# An antibody Fv against a Mucilaginibacter DUF4406 domain-containing protein

The target, a DUF4406 domain-containing protein from Mucilaginibacter: MITEIQNIAARLAENTQDKPVIYVAGKVTGMDYSEAYNNFKVKQIELEEKGYFVLNPCDLVASDLNNWKREMRVALVALVCARYLALLPNWYLSPGAKLERSLAMILGISIIAD

The starting Fv, with heavy (H:) and light (L:) chains each numbered sequentially: VH: QVQLQESGPGLVAPSQSLSITCTVSGFSLTSYGVNWVRQPPGKGLEWLGMIYIAGITQYNSALKSRLSISKDNSKSQVFLKMNSLHTDDTARYYCARDKVGYMDYWGQGTTLTVSS VL: DIVLTQSPASLSASVGETVTITCRASGNVGNLLAWYQQKQGKSPQLLVYYANKLADGVPSRFSGSGSGTQYSLKINSLQPDDFGSYYCQHFKRSPLTFGGGTKLEIK

This is the structural model for those sequences.
Amino acid sequence: MITEIQNIAARLAENTQDKPVIYVAGKVTGMDYSEAYNNFKVKQIELEEKGYFVLNPCDLVASDLNNWKREMRVALVALVCARYLALLPNWYLSPGAKLERSLAMILGISIIAD
Amino acid sequence: QVQLQESGPGLVAPSQSLSITCTVSGFSLTSYGVNWVRQPPGKGLEWLGMIYIAGITQYNSALKSRLSISKDNSKSQVFLKMNSLHTDDTARYYCARDKVGYMDYWGQGTTLTVSS
Amino acid sequence: DIVLTQSPASLSASVGETVTITCRASGNVGNLLAWYQQKQGKSPQLLVYYANKLADGVPSRFSGSGSGTQYSLKINSLQPDDFGSYYCQHFKRSPLTFGGGTKLEIK
């Protein structure tokens, strides 16, 4: 867990141009991993083209499908570092993405939908 | 300048194990995943597997029981291990940088011959 | 596994001709398809990604098209440097697979 938190901090340090930080949420569990990964990376590229600095949980959280609670705790650390939340179209099928959306609403993290 | 370079043993006996190293430069293994692809002489390309940025691995279904992919980010190295070699494993082995499921940069490849 | 079937398996054409290579997927891969060129004795090189987007440095005489299960790579005004093998590859889901290849021989 410390290593993943250090990776989040290292990623944030790459934002040397002070671009608005956006976190991407969507379904991973129950999908083919390469399909889920592609959904997040395509969205990341789109958001980067729009001038955002993207936090992509697929690259920041070591995936261990047997430890969803630990992975979610690390993902939430990345979320709270963001100013914006982008939701993938399948977010409503994911308990984790629903939690991230609810937390964003409570914390005043601005939600960007398609 | 993005580069990938494979290095391996060249010649290995049947039933032995293969270890091939992909050394990358011009990009970080913390920013890109890496695919492994092989090509038997005179034949097409066969995807073997890949390792993602976060360390998740995926493998060709037919070869999964014999393959292991790992990496060392600090050394800029990705490792392919294959057990229980057959003569049919004779091929040129490539590593290639993963973009988003497609491979934008390839190494030169290293030839493995499995022969007694 | 999604199987990619390329046709033709081999093809001969003259410089200046236009050729089309096809790739058929056994299941829907959407736009998650790439094309690679492999010249004799060389590594593969990316030509097209997302079915129709040219990779950096690829001449505009190359174009990709298609969606769903049917895809084409078109080479306009064929040049001597274009001979070699061409492969489609999907990245819809694991495992990733390549087509069987198309060998393009210049007359």

All structures and binding effects described here are computational predictions, not laboratory measurements.

## CDR-H2

The first candidate, H:I56V, shortens an isoleucine that rests against the target's Tyr33 and Ser63. Predicted engagement improves, and this becomes the incumbent, the best design so far. Valine keeps both contacts and adds the target's Ala62, perhaps because the smaller branched side chain lets the loop settle closer.

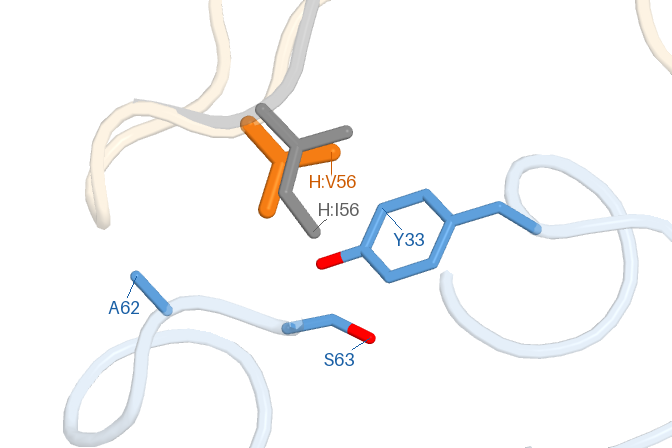
H:I56V beside target Tyr33, Ala62 and Ser63, with the old side chain gray, the new one orange and target residues blue. Here and below, any dashes link polar atoms that lie close in one sampled model; some don't hold up in repeat predictions, and the text doesn't count them.

The next candidate pairs H:A54Y, where alanine lies against the target's Asp59 and Ala62, with H:Q58L, where glutamine grazes its Tyr33 and Ser34. Together they sharply reduce predicted binding. No reliable pose emerges; tyrosine may be too bulky for the alanine's place, but the pair cannot separate the two effects.

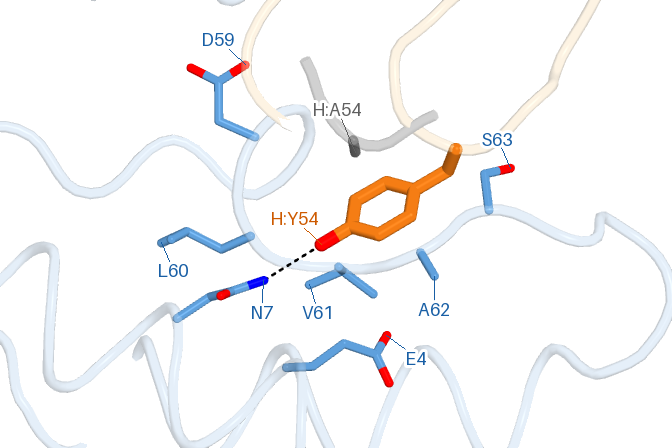
H:A54Y with target residues including Asp59, Leu60, Val61 and Ala62.

## CDR-L3 and the target's Asp32 and Glu35

L:R93Q and L:S94V alter two neighbors of the target's Asp32: arginine packs against it, and serine hydrogen-bonds to it through the backbone. When both enter the incumbent, predicted binding declines steeply. L:Gln93 only brushes Asp32 and Ser34, the backbone bond of L:Val94 moves to Ser34, and H:Tyr52 loses a hydrogen bond to that same target serine. A loosened hold on Asp32 may be responsible.

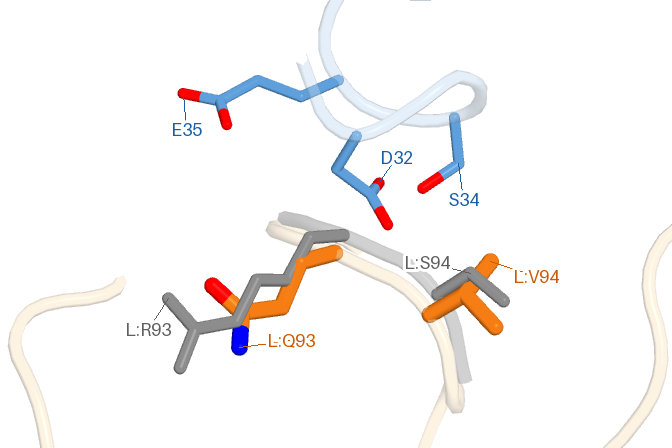
L:R93Q and L:S94V with target Asp32, Ser34 and Glu35.

L:R93N changes only the arginine lying against Asp32. Predicted engagement is comparable to that of the incumbent, which stays. Asparagine preserves the packing, so a positive charge seems dispensable here.

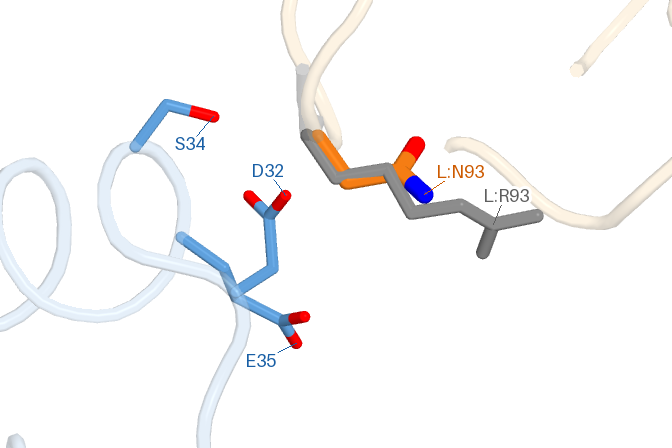
L:R93N near target Asp32, Ser34 and Glu35.

L:K92R replaces the lysine that forms a salt bridge with the target's Glu35. In this binder it leaves predicted binding essentially unaltered, and lysine is retained. Arginine keeps the bridge and adds some packing on Glu35, suggesting that either cation serves.

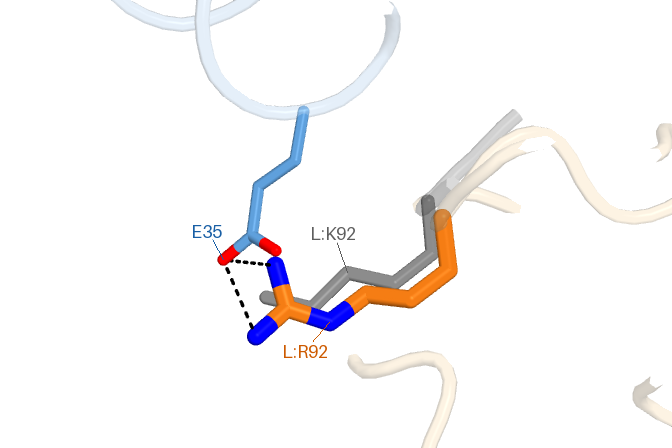
L:K92R opposite target Glu35.

## The heavy chain around the target's Tyr33, Ser34 and Tyr37

H:Q58L now comes alone, replacing the glutamine that skims Tyr33 and Ser34. Predicted binding improves, and this candidate becomes the incumbent. Leucine packs on Ser34, and L:Ser94 gains a hydrogen bond to Asp32 and a backbone bond to Ser34, although H:Tyr52 loses its own bond to Ser34. Firmer nonpolar contact plausibly helps, and the result points to H:A54Y as the liability in the earlier pair.

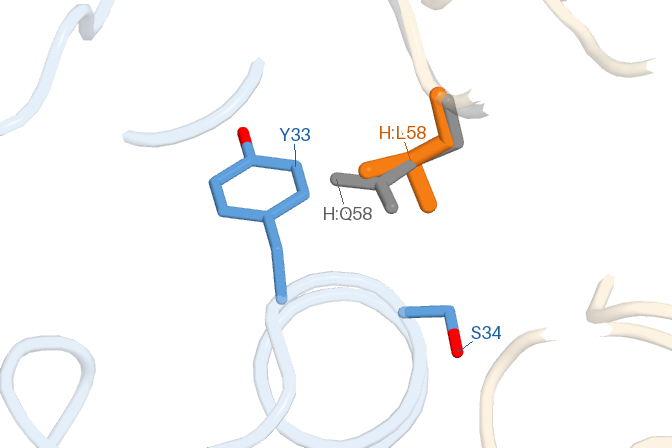
H:Q58L beside target Tyr33 and Ser34.

H:Y52F removes the hydroxyl from a ring lying on the target's Tyr33 and Tyr37, while H:V100L enlarges a CDR-H3 valine touching its Asn38 and Lys41. The computed effect on engagement is a large reduction. Phenylalanine keeps both aromatic partners, but leucine retains only Lys41, and L:Ser94 loses its backbone bond to Ser34. Either substitution could be responsible.

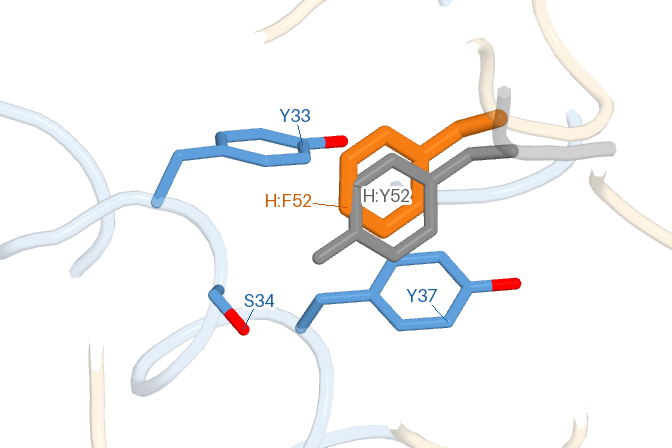
H:Y52F among target Tyr33, Ser34 and Tyr37.

H:L58F puts an aromatic ring in place of the leucine packed on Ser34. It is predicted to reduce binding greatly. The model finds no convincing pose, possibly because a rigid ring overfills a space that suits leucine.

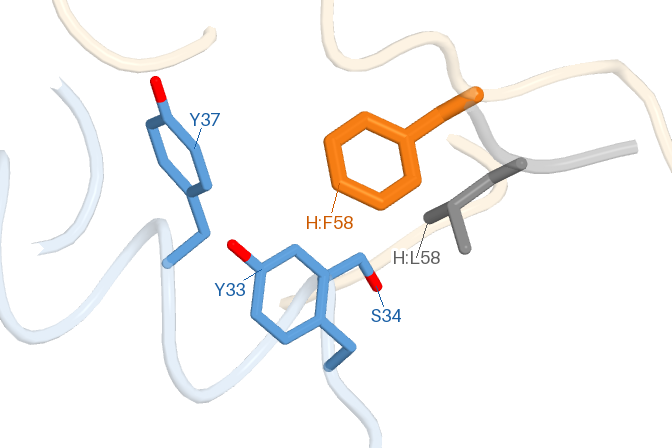
H:L58F with target Tyr33, Ser34 and Tyr37.

## Polar contacts of CDR-L3

L:S94I replaces a serine that now makes backbone bonds with the target's Asp32 and Ser34 and a further hydrogen bond to Asp32. With it in the incumbent, predicted binding falls heavily. The complex is no longer modelled with confidence. Like valine earlier, isoleucine is branched and lacks a hydroxyl, so this position probably needs a small, polar residue.

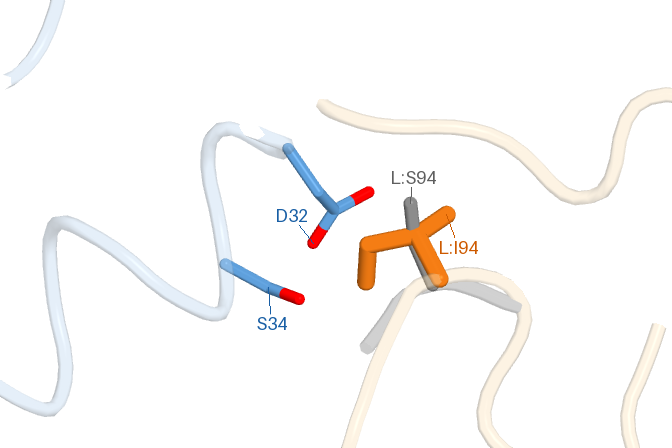
L:S94I laid onto the earlier design's pose, near target Asp32 and Ser34.

L:K92Y exchanges the lysine paired with Glu35 for an uncharged aromatic residue. Predicted engagement is reduced relative to the incumbent. Tyrosine scarcely reaches Glu35, and H:Val56 loses the target's Ala62. L:Arg93 forms a salt bridge with Glu35 instead, which may partly compensate.

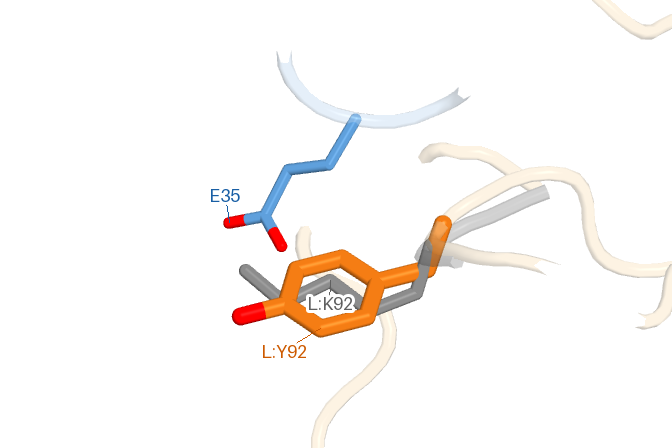
L:K92Y opposite target Glu35.

## The heavy-chain loops and CDR-L2

H:Y52F is next tested alone, at the tyrosine that lies on the target's Tyr33 and Tyr37. It is predicted to weaken binding severely. No trustworthy pose remains. The hydroxyl appears to matter, though the contacts do not explain why, since its bond to Ser34 is already absent in the incumbent.

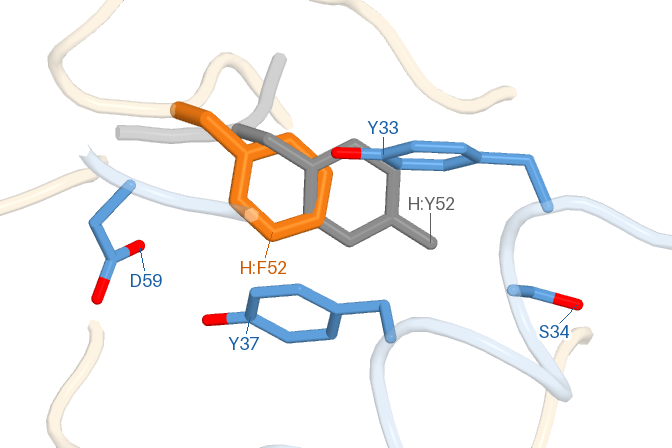
H:Y52F with target Tyr33, Ser34, Tyr37 and Asp59.

H:V100H replaces the valine against the target's Asn38 and Lys41. On its introduction, predicted binding declines steeply. Histidine keeps Lys41 and reaches the target's Ile45, but gives up Asn38, as leucine did. Larger side chains seem to sit poorly against this helix.

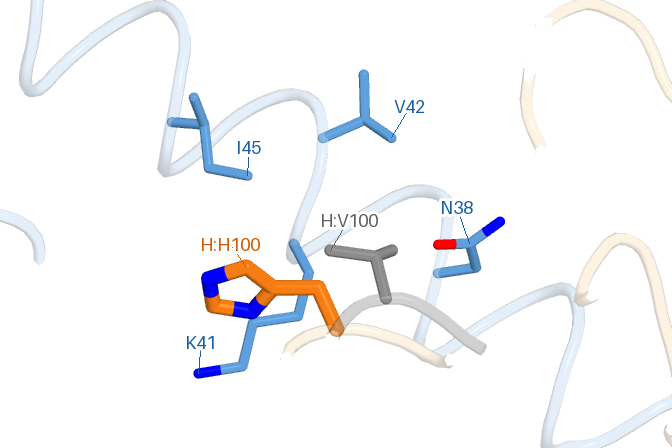
H:V100H along target Asn38, Lys41, Val42 and Ile45.

H:A54K and L:Y50K replace the alanine against the target's Asp59 and Ala62 and a CDR-L2 tyrosine that just touches its Val42. Modelled engagement is far below the incumbent's. Neither lysine can be placed reliably. Although the acidic Asp59 is close to H:54, a long cation may not fit there; the light-chain substitution could also contribute.

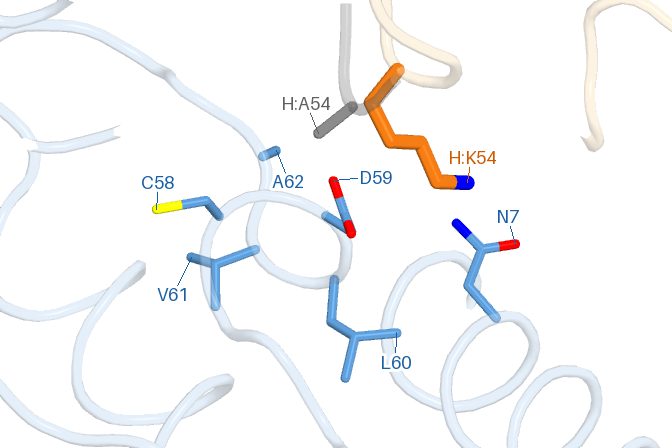
H:A54K with target residues including Cys58, Asp59 and Ala62.

H:Y52E puts a carboxylate in place of the ring that contacts Tyr33 and Tyr37. In this binder, expected binding drops drastically. No credible complex is found. Glutamate offers no aromatic surface and would bring negative charge toward the target's Asp59, both plausible penalties.

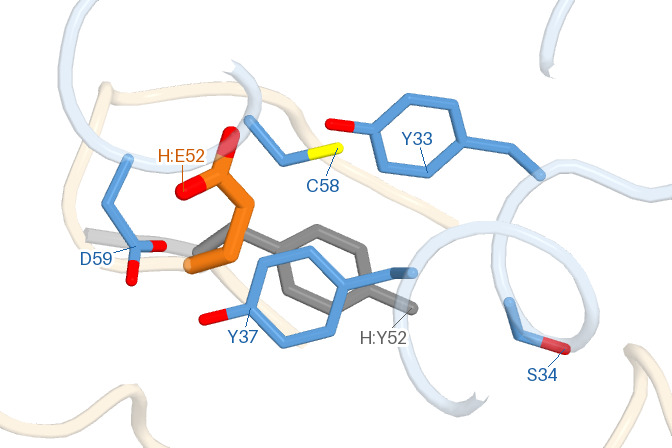
H:Y52E laid onto the earlier design's pose, with target Tyr33, Ser34, Tyr37, Cys58 and Asp59.

## The target helix from Ser34 to Lys41

L:K92N swaps the lysine bridging to Glu35 for a short, neutral amide. When it enters the incumbent, predicted binding declines sharply. Asparagine hardly contacts Glu35, and H:Val56 again loses Ala62. Taken with arginine and tyrosine, this suggests that the position needs both reach and positive charge.

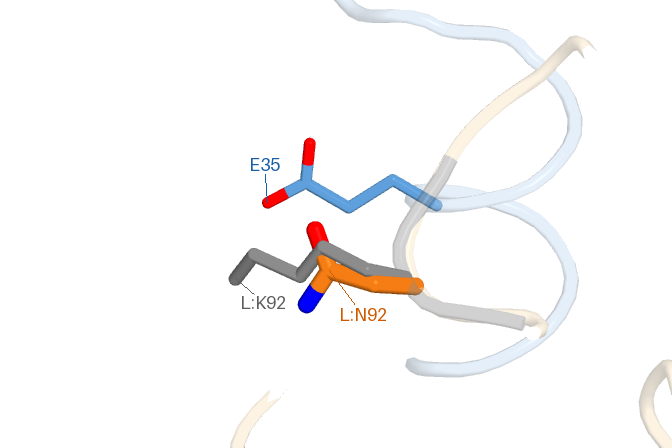
L:K92N opposite target Glu35.

H:A54K returns with H:V100S, altering the alanine on Asp59 and Ala62 and the valine on Asn38 and Lys41. Predicted engagement is greatly reduced. The pose is too uncertain to assign contacts. Crowding by lysine and loss of nonpolar packing with serine are both possible, and neither is tested alone.

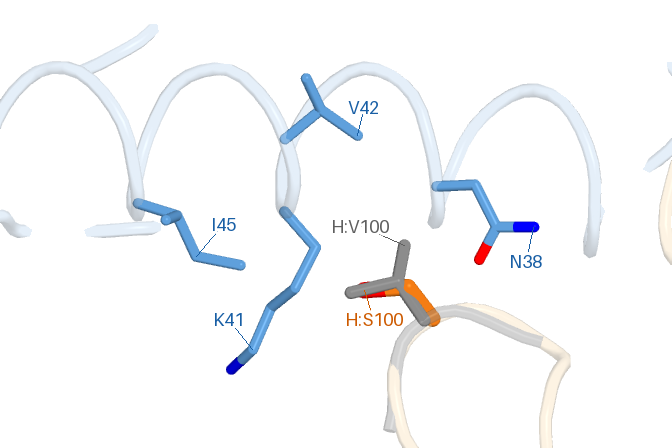
H:V100S laid onto the earlier design's pose, beside target Asn38, Lys41, Val42 and Ile45.

H:G101N adds a side chain to a CDR-H3 glycine that grazes the target's Asn38, and L:L32F replaces a CDR-L1 leucine with no steady target contact. The pair boosts predicted binding and is carried forward. H:Asn101 hydrogen-bonds to Asn38 and the backbone of Ser34, while L:Phe32 packs on Asn38. H:Tyr52 regains its bond to Ser34, L:Ser94 loses its backbone bond there, and H:Val100 shifts from Asn38 to Tyr37. Surrounding Asn38 more fully probably helps, though neither substitution can take sole credit.

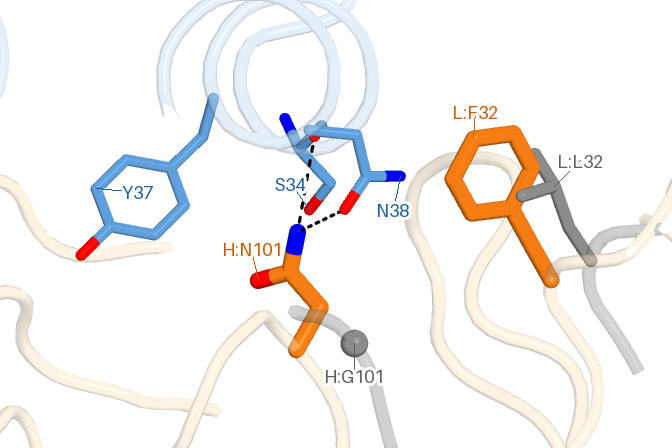
H:G101N and L:L32F with target Ser34, Tyr37 and Asn38.

## What the target asks of a binder

The best design carries H:I56V, H:Q58L, H:G101N and L:L32F. It has a confidently modelled interface and is predicted to bind far better than the starting Fv.

Its sequence: VH: QVQLQESGPGLVAPSQSLSITCTVSGFSLTSYGVNWVRQPPGKGLEWLGMIYIAGVTLYNSALKSRLSISKDNSKSQVFLKMNSLHTDDTARYYCARDKVNYMDYWGQGTTLTVSS VL: DIVLTQSPASLSASVGETVTITCRASGNVGNFLAWYQQKQGKSPQLLVYYANKLADGVPSRFSGSGSGTQYSLKINSLQPDDFGSYYCQHFKRSPLTFGGGTKLEIK

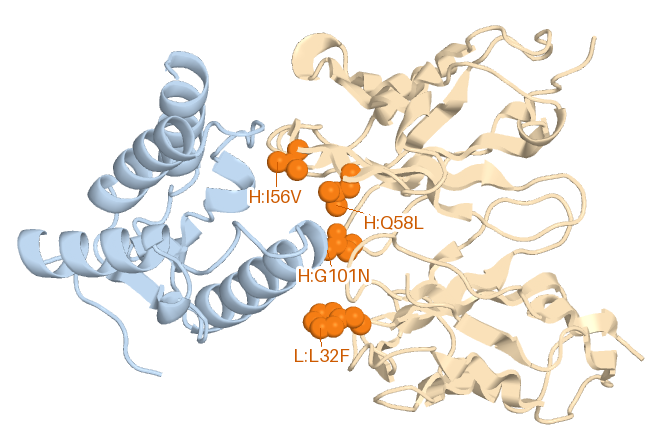
The final complex, with the target pale blue, the binder pale orange and side chains that differ from the start as orange spheres.

Around the target's Tyr33 and Tyr37, the predictions favor tyrosine at H:52, hydroxyl included, with modest aliphatic neighbors: valine at H:56, leucine at H:58, which finally rests on Tyr33, and valine at H:100, which also meets Lys41. H:Ile53 and H:Ala54 cover Asp59, and every candidate enlarging the alanine fares poorly, although always with a second substitution.

On the polar side, they favor lysine or arginine at L:92 for the target's Glu35 and serine at L:94 for Asp32, while L:93 accepts arginine or asparagine. The target's Asn38 is best served by asparagine at H:101 and phenylalanine at L:32 together, alongside a backbone hydrogen bond from L:Phe91.

The predictions argue against phenylalanine or glutamate at H:52, bulky rings at H:58 and H:100, branched nonpolar residues at L:94, and loss of the positive charge at L:92.